User: The target is the flagellar protein FlhE from Pseudomonadaceae, or possibly one domain of it: MPGRERASVPLQPPDLARERRLAEVRWRFSLAPSAQVRAWLCHPQRCIELPHNWGRSDALTGLDAGQPLWFRFRLAPRAEPQPVGAIELIVEYR
The starting binder is an antibody Fv: VH: DVKLVESGGGLVKLGGSLKLSCAASGFTFSDYWMSWVRQTPEKRLELVAVINNDGSRTYYPDTVKGRFTISRDNAQNTLYLQMSSLKSEDTALYYCARVEFIGSFYLSYWGQGTTLTVSS VL: DVVMTQTPLSLPVSLGDQASISCRSSQSYIRYFGGNYLHWYLQKPGQSPKLLIYKVSNRASGVPDRFSGSGSGTDFTLKISRVEAEDLGVYFCSQDLATSITFGGGTKLEIK

Modelled complex:
Amino acid sequence: MPGRERASVPLQPPDLARERRLAEVRWRFSLAPSAQVRAWLCHPQRCIELPHNWGRSDALTGLDAGQPLWFRFRLAPRAEPQPVGAIELIVEYR
Amino acid sequence: DVKLVESGGGLVKLGGSLKLSCAASGFTFSDYWMSWVRQTPEKRLELVAVINNDGSRTYYPDTVKGRFTISRDNAQNTLYLQMSSLKSEDTALYYCARVEFIGSFYLSYWGQGTTLTVSS
Amino acid sequence: DVVMTQTPLSLPVSLGDQASISCRSSQSYIRYFGGNYLHWYLQKPGQSPKLLIYKVSNRASGVPDRFSGSGSGTDFTLKISRVEAEDLGVYFCSQDLATSITFGGGTKLEIK
């Protein structure tokens, strides 16, 4: 068994996102300096791995923006639970 | 007392190269993200580079991407900006700034700046 | 791209006046986690910029309580309740864009 996995509460899109498509997403979150955490940003159709605690990606481009998004975090085996803080998610729609 | 001191500015010809340095003191340098911000002759501010605390991630706006490289030496508490293929638009006062990252990005401390002039 | 528009570009005042400076994002991005992304800096004549207000409304250390920030969404305001000579200079807003920062064009606060 690898480490434990957590998911954020699904983030509901605003009404203006209906009938739109995702474009670039940008994220940032805080981890303890020694934390060994893998992270993903998920849409119902696809998850993308977030290789760093900040970044941007167009890998979700074209997906339905009217669907929720959420984060998943997986701790390293035997790692102590770590809070993920100061989460930011900025989404461009088209 | 947080102190940031830039150096290495000067007069450079179009297409030339120059490396800026910023000496940091008064805080644990390796705990903080750092940045370079420039102020144009028109007094506009522009972020030109950001680096995270261990140097593994950087950011550049398109205006300088591929020409500028931010780096850091945490053992010497020094931030660098290597600039190449310099254009007249790069003429500016260059500031070293400490990035506050938790909760939001903002620049808590700025140095006095060092001037780059790009001439034909 | 996100553009920060500051108004006015120049704000002449008499000492003791109230001053108000506006910062607006022209942005089409949507933020899922709050609005603590807007910050203010003051650049006094001959000096480098210094942090004035962070996360919309929090005064940096040593900033007098005559400075206040407010706003949400795309519209933000910096107010100075009673302008003093030491408040003169150029005010810049900035916006956190998760991976970067953008600045407004500046507002010069100056004596009439």
Where do they meet?

Reply: The VL CDR-L1 loop lies along the target's strand from E88 to Y93, CDR-L3 meets R26 and R28, and VH gathers around W54. Binder residues carry a VH or VL label, and unlabelled residues are the target's. Numbering runs sequentially along each chain, not by an antibody scheme. All structures and binding effects here are computed, and none is measured.

User: VL Y29, in CDR-L1, hydrogen-bonds to R26 and rests against R26, I90 and E92. How does Y to N at position 29 stack up against the start?

Reply: It is predicted to fall behind. The mutant has no reliable modelled pose, so its contacts are unknown. Asparagine may be too small to cover the surface that the ring spans.

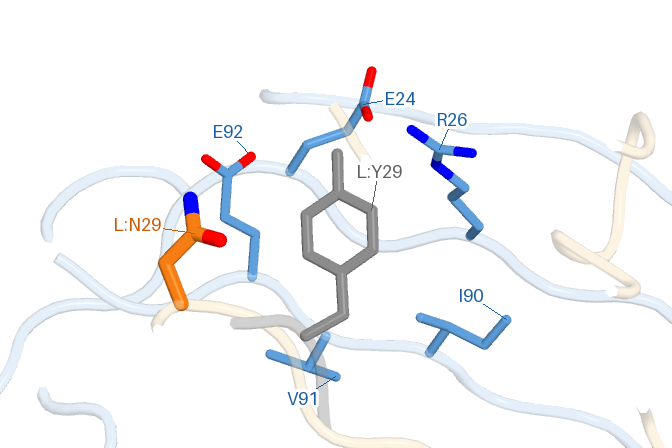
VL Y to N at position 29, overlaid on the earlier design's pose near E24, R26, I90, V91 and E92, with the old side chain gray, the new one orange and target residues blue. Only one of the repeated predictions is pictured each time, with dashes for its possible hydrogen bonds; the text follows the consensus of the predictions, so the two can differ.

User: VH W33, in CDR-H1, leans on W54. Is the mutant with Y at position 33 a stronger binder?

Reply: Yes, it is predicted to be stronger, and it becomes the current lead. Tyrosine keeps the W54 contact and adds a hydrogen bond to N53, while VH Y59 reaches R56. A ring tipped with a hydroxyl probably suits this pairing of aromatic and polar neighbours.

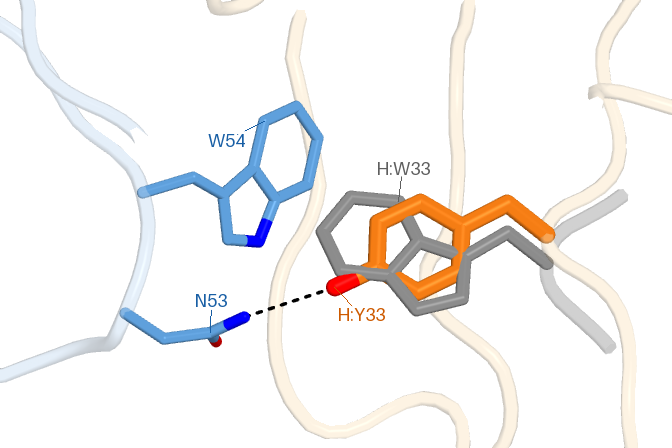
VH W to Y at position 33, with N53 and W54.

User: VL R31, in CDR-L1, touches I90. Does R to M at position 31 make the binder stickier?

Reply: No, less sticky in the prediction. Methionine still touches I90, and VL Y37 meets E88, but the VL Y32 hydrogen bond to Y93 and the VH Y59 contact with R56 disappear. Arginine's charge may be useful near the acidic E88.

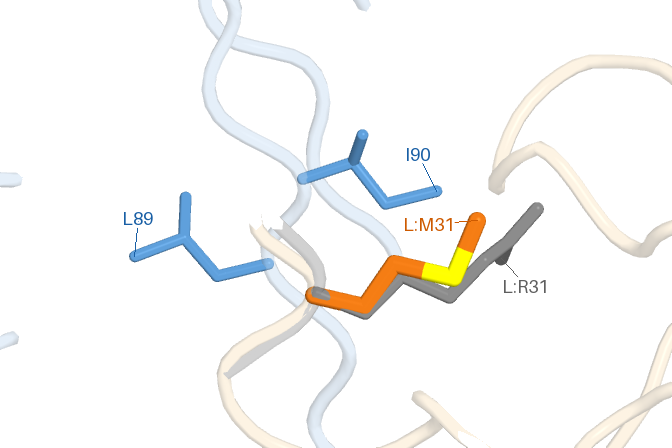
VL R to M at position 31, with L89 and I90.

User: VH N52, in CDR-H2, has no consistent target contact. How does N to L at position 52 compare with the current lead?

Reply: It is predicted to land far behind, and no dependable pose emerges. The contacts don't explain this, though asparagine may help shape the loop.

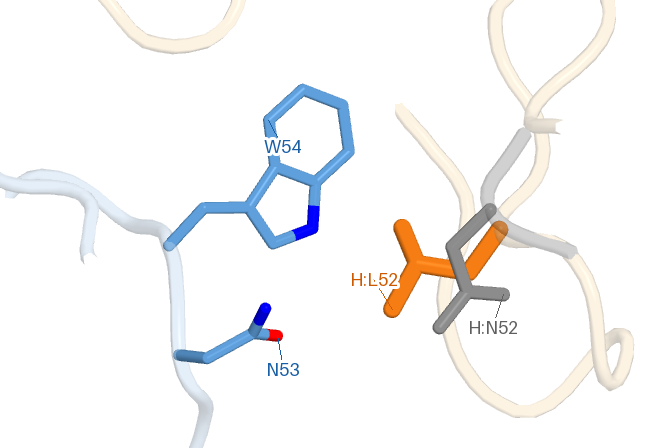
VH N to L at position 52, with N53 and W54.

User: Is N to V at that same VH position 52 a stronger binder than the current lead?

Reply: No, it is predicted to be much weaker. Valine touches W54, but VH Y33 and VH R57 lose that residue, and VH Y59 loses R56. With leucine's result, this suggests that a branched, greasy side chain here unsettles the neighbours that hold W54.

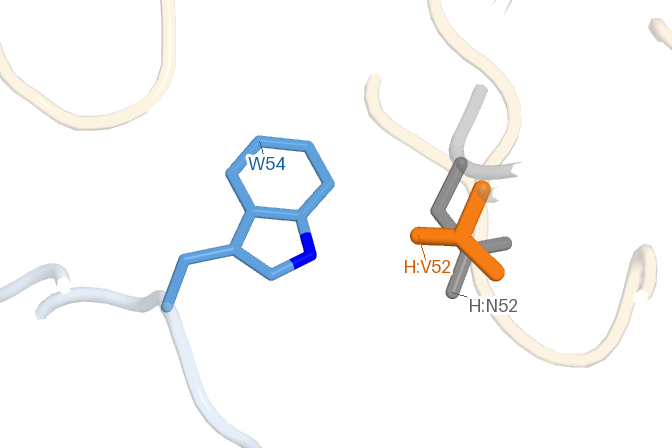
VH N to V at position 52, with W54.

User: VL Y32, in CDR-L1, nestles among L11, P13, L89 and V91, pairs backbones with L89 and hydrogen-bonds to Y93. Does Y to W at position 32 add stickiness?

Reply: No, predicted binding drops. Tryptophan keeps those interactions and also reaches Q12, P14 and L69, while VL R31 forms a salt bridge with E88. However, VL F33 trades its packing against E88 and L89 for a backbone bond to L89. The larger ring may displace its neighbour.

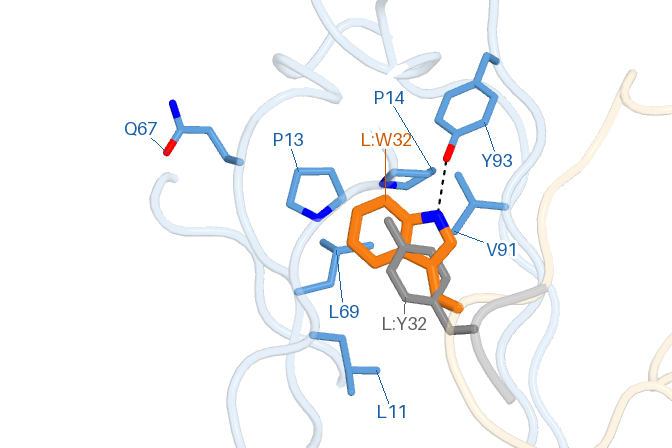
VL Y to W at position 32, with L11, P13, P14, L69, V91 and Y93.

User: VH R57, in CDR-H2, lies against H52 and W54. Where does R to N at position 57 stand?

Reply: Ahead, by prediction, so it becomes the current lead. Asparagine keeps both contacts and hydrogen-bonds to the W54 backbone. The VH Y60 backbone bonds to R56 and VL L97 meets I90, although VH K65 comes near the like-charged R56. A short, neutral amide probably lets the loop settle closer.

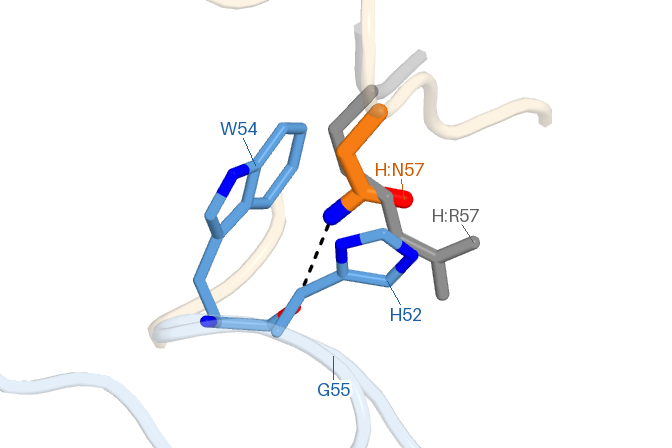
VH R to N at position 57, with H52, W54 and G55.

User: VL A98, in CDR-L3, touches R26, W27 and I90, and its backbone hydrogen-bonds to R28. Does A to P at position 98 give a stronger binder?

Reply: No, a far weaker one in the prediction. Proline keeps the packing and touches R28, but its backbone bonds to R26 instead, and VH Y60 loses its bond to R56. Proline's rigid ring and missing amide hydrogen probably disturb how the loop meets this strand.

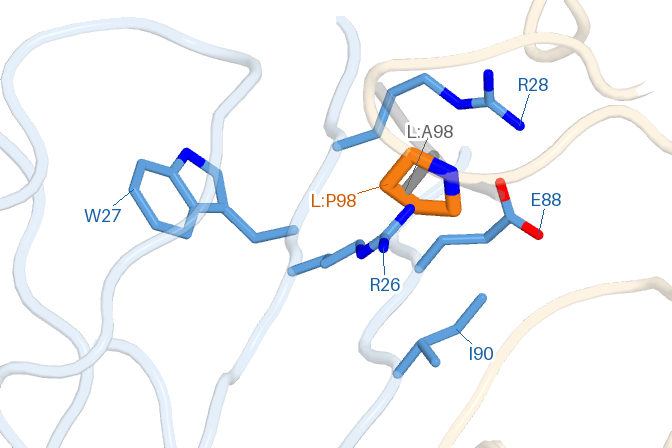
VL A to P at position 98, with R26, W27, R28, E88 and I90.

User: VH F101, in CDR-H3, rests on R28. Is the binder stickier with F to W at position 101?

Reply: It is predicted to be about equally sticky, so the current lead stays. Tryptophan touches S30 and bonds to R28 through its own backbone, in place of the old packing. The exchange seems to be an even one.

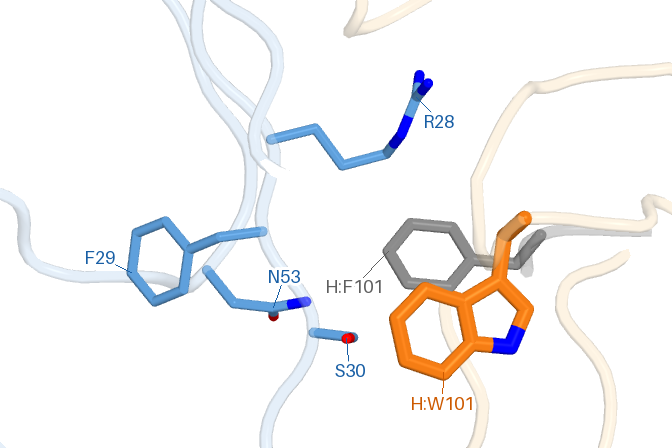
VH F to W at position 101, with R28, F29, S30 and N53.

User: In the current lead, VL Y29 contacts I90 and E92. How does Y to H at position 29 measure up?

Reply: Roughly level in predicted binding, and it is not kept. Histidine holds both contacts, though VL L97 leaves I90. Since asparagine does worse, a flat ring may be what matters here.

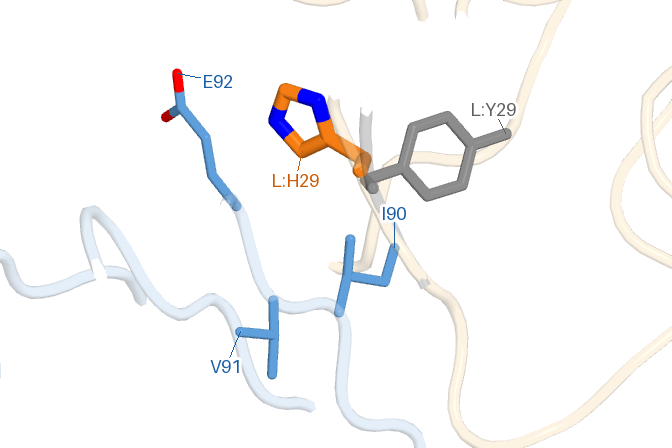
VL Y to H at position 29, with I90, V91 and E92.

User: VL Y32 still sits among L11, P13, L89 and V91 and pairs backbones with L89. Is the mutant with D at position 32 stronger?

Reply: No, it is predicted to be much weaker, with no trustworthy pose. Aspartate would put a small, charged group in a greasy pocket. Given tryptophan's result too, tyrosine seems to have a suitable size and chemistry.

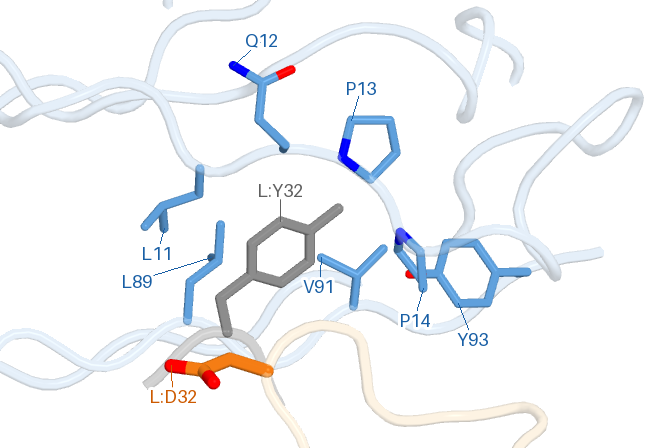
VL Y to D at position 32, with L11, P13, P14, L89, V91 and Y93.

User: VL T99, in CDR-L3, hydrogen-bonds to R26 and touches W54 and G55. Does T to V at position 99 make it stickier?

Reply: Yes, stickier in the prediction, and this is now the current lead. Valine gives up the hydrogen bond but fits against R26, W54 and G55. R26 finds other partners in the VL L97 backbone and VL Y29, which also bonds to E24, while VH F105 leaves R28 and W54. A methyl in place of the hydroxyl likely suits the tryptophan ring and arginine's nonpolar stem.

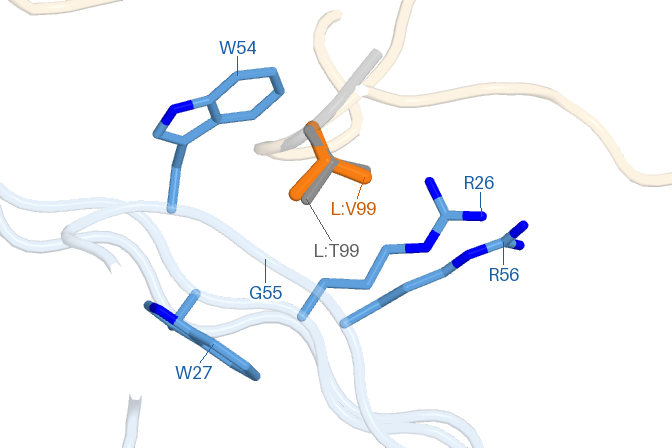
VL T to V at position 99, with R26, W27, W54, G55 and R56.

User: VH S104, in CDR-H3, only grazes R28. How does S to T at position 104 fare against the current lead?

Reply: It is predicted to trail. Threonine also just brushes R28. New contacts appear, including VH F105 with R28 and a VL R31 salt bridge with E88, but VH F101 loses W54. The added methyl may nudge the loop, though the cause is unclear.

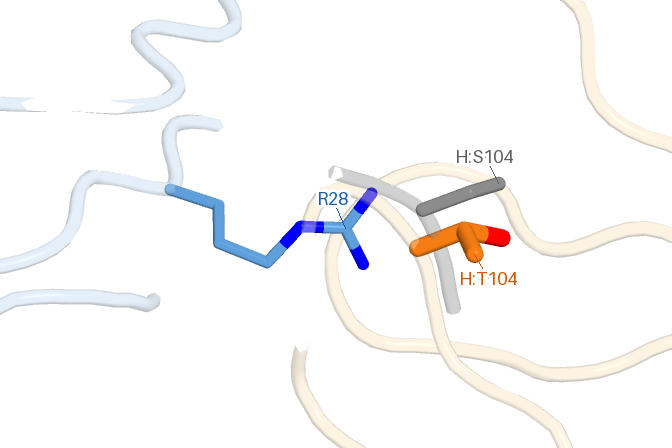
VH S to T at position 104, with R28.

User: VL A98 now touches R26 and I90, with its backbone still bonded to R28. Is A to P at position 98 stronger in this setting?

Reply: No, predicted binding is far weaker again. Proline touches W27, R28 and I90 without the backbone bond, and VL Y29 loses its hold on E24 and R26. Both proline mutants lack the bond to R28, which suggests that it matters.

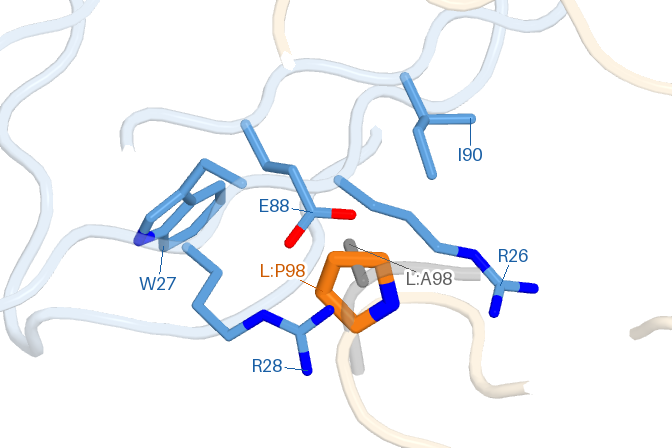
VL A to P at position 98, with R26, W27, R28, E88 and I90.

User: VL R31 still touches I90. Does R to M at position 31 make the current lead stickier?

Reply: No, it is again predicted to be less sticky. This time methionine meets P13, P14, V91 and Y93 and pairs backbones with V91. VL Y29 loses E24 and R26, and VL D96 nears the like-charged E88. Both methionine mutants disturb other CDR-L1 contacts, so arginine may help keep the loop in place.

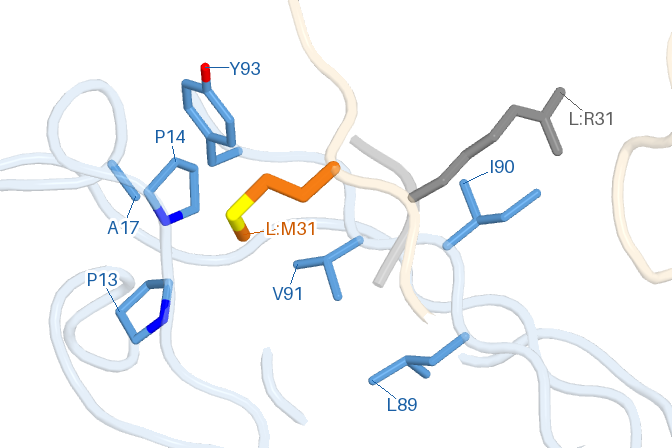
VL R to M at position 31, with P13, P14, L89, I90, V91 and Y93.

User: VL Y37, in CDR-L1, makes no lasting target contact. How does Y to N at position 37 compare?

Reply: About level by prediction, so the current lead stays. Asparagine has no lasting contact either. VL R31 gains a salt bridge with E88 while VL Y29 loses its E24 bond and R26 packing, changes that may cancel out.

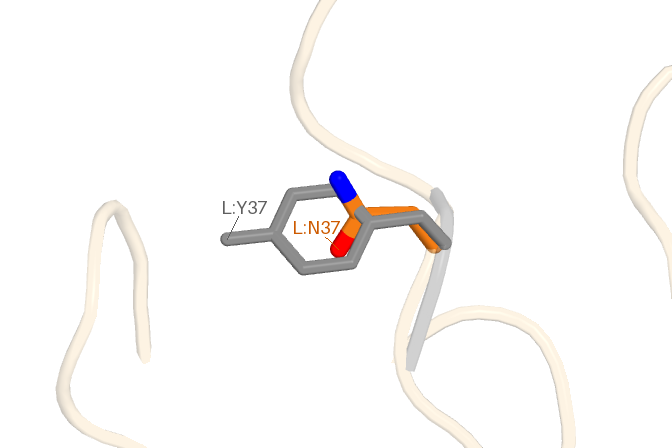
VL Y to N at position 37, with no target residue near enough to draw.

User: VH N57 touches H52 and W54 and bonds to the W54 backbone. Is the mutant with N back to R at position 57 stronger?

Reply: No, it is predicted to be weaker. Arginine keeps both contacts and hydrogen-bonds to H52, but the W54 backbone bond goes. So do the links from VH N52 to W54, VH Y60 to R56 and VL Y29 to E24. This mirrors the forward edit and supports the case for a short amide.

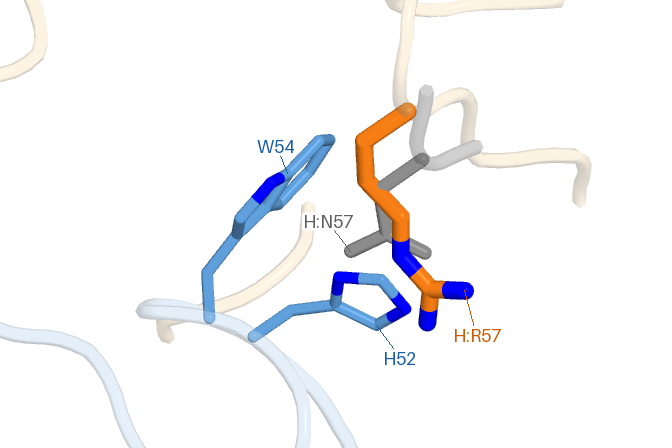
VH N to R at position 57, with H52 and W54.

User: VL V99 sits against R26, W54 and G55. Does V to I at position 99 add stickiness?

Reply: No, predicted stickiness is about the same, and valine stays. Isoleucine keeps those contacts and reaches R56, while VL Y29 stops resting on R26. Either branched nonpolar side chain appears to serve.

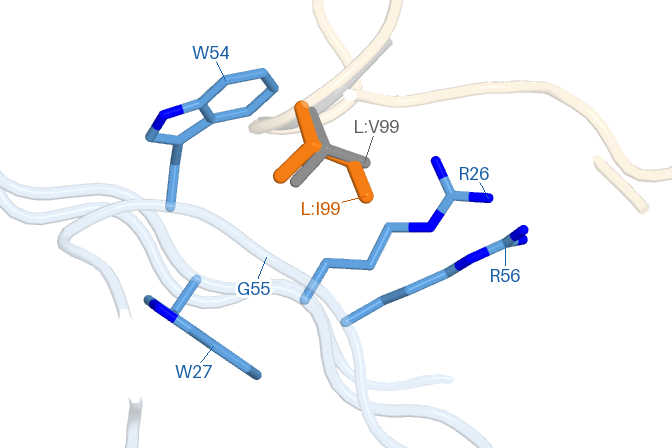
VL V to I at position 99, with R26, W27, W54, G55 and R56.

User: Which design comes out best overall?

Reply: The one carrying VH W to Y at position 33, VH R to N at position 57 and VL T to V at position 99. It is predicted to bind far better than the start, with moderate confidence in the modelled interface.
Its sequence is: VH: DVKLVESGGGLVKLGGSLKLSCAASGFTFSDYYMSWVRQTPEKRLELVAVINNDGSNTYYPDTVKGRFTISRDNAQNTLYLQMSSLKSEDTALYYCARVEFIGSFYLSYWGQGTTLTVSS VL: DVVMTQTPLSLPVSLGDQASISCRSSQSYIRYFGGNYLHWYLQKPGQSPKLLIYKVSNRASGVPDRFSGSGSGTDFTLKISRVEAEDLGVYFCSQDLAVSITFGGGTKLEIK

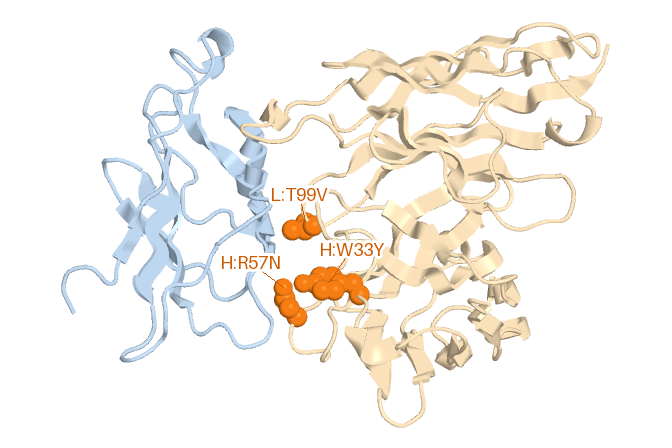
The whole final complex, with the target pale blue, the binder pale orange and the side chains that differ from the start as orange spheres.

User: What does this target want from a binder?

Reply: Around W54, the predictions favor tyrosine at VH 33 to reach N53, a short amide at VH 57 to bond to the backbone, and valine or isoleucine at VL 99. Along the E88 to Y93 strand, they favor a ring at VL 29, arginine at VL 31 and tyrosine at VL 32. VL I30 and VL F33 add hydrophobic contacts there, though neither is varied. At R28, the modelled interface uses the VL A98 backbone, a salt bridge from VL D96 and an aromatic residue at VH 101.

The predictions weigh most heavily against proline at VL 98, leucine or valine at VH 52 and aspartate at VL 32. They also disfavor tryptophan at VL 32, asparagine at VL 29, methionine at VL 31, arginine at VH 57 and threonine at VH 104. Extra contacts at an edited position do not ensure better predicted binding, especially when neighbours lose theirs.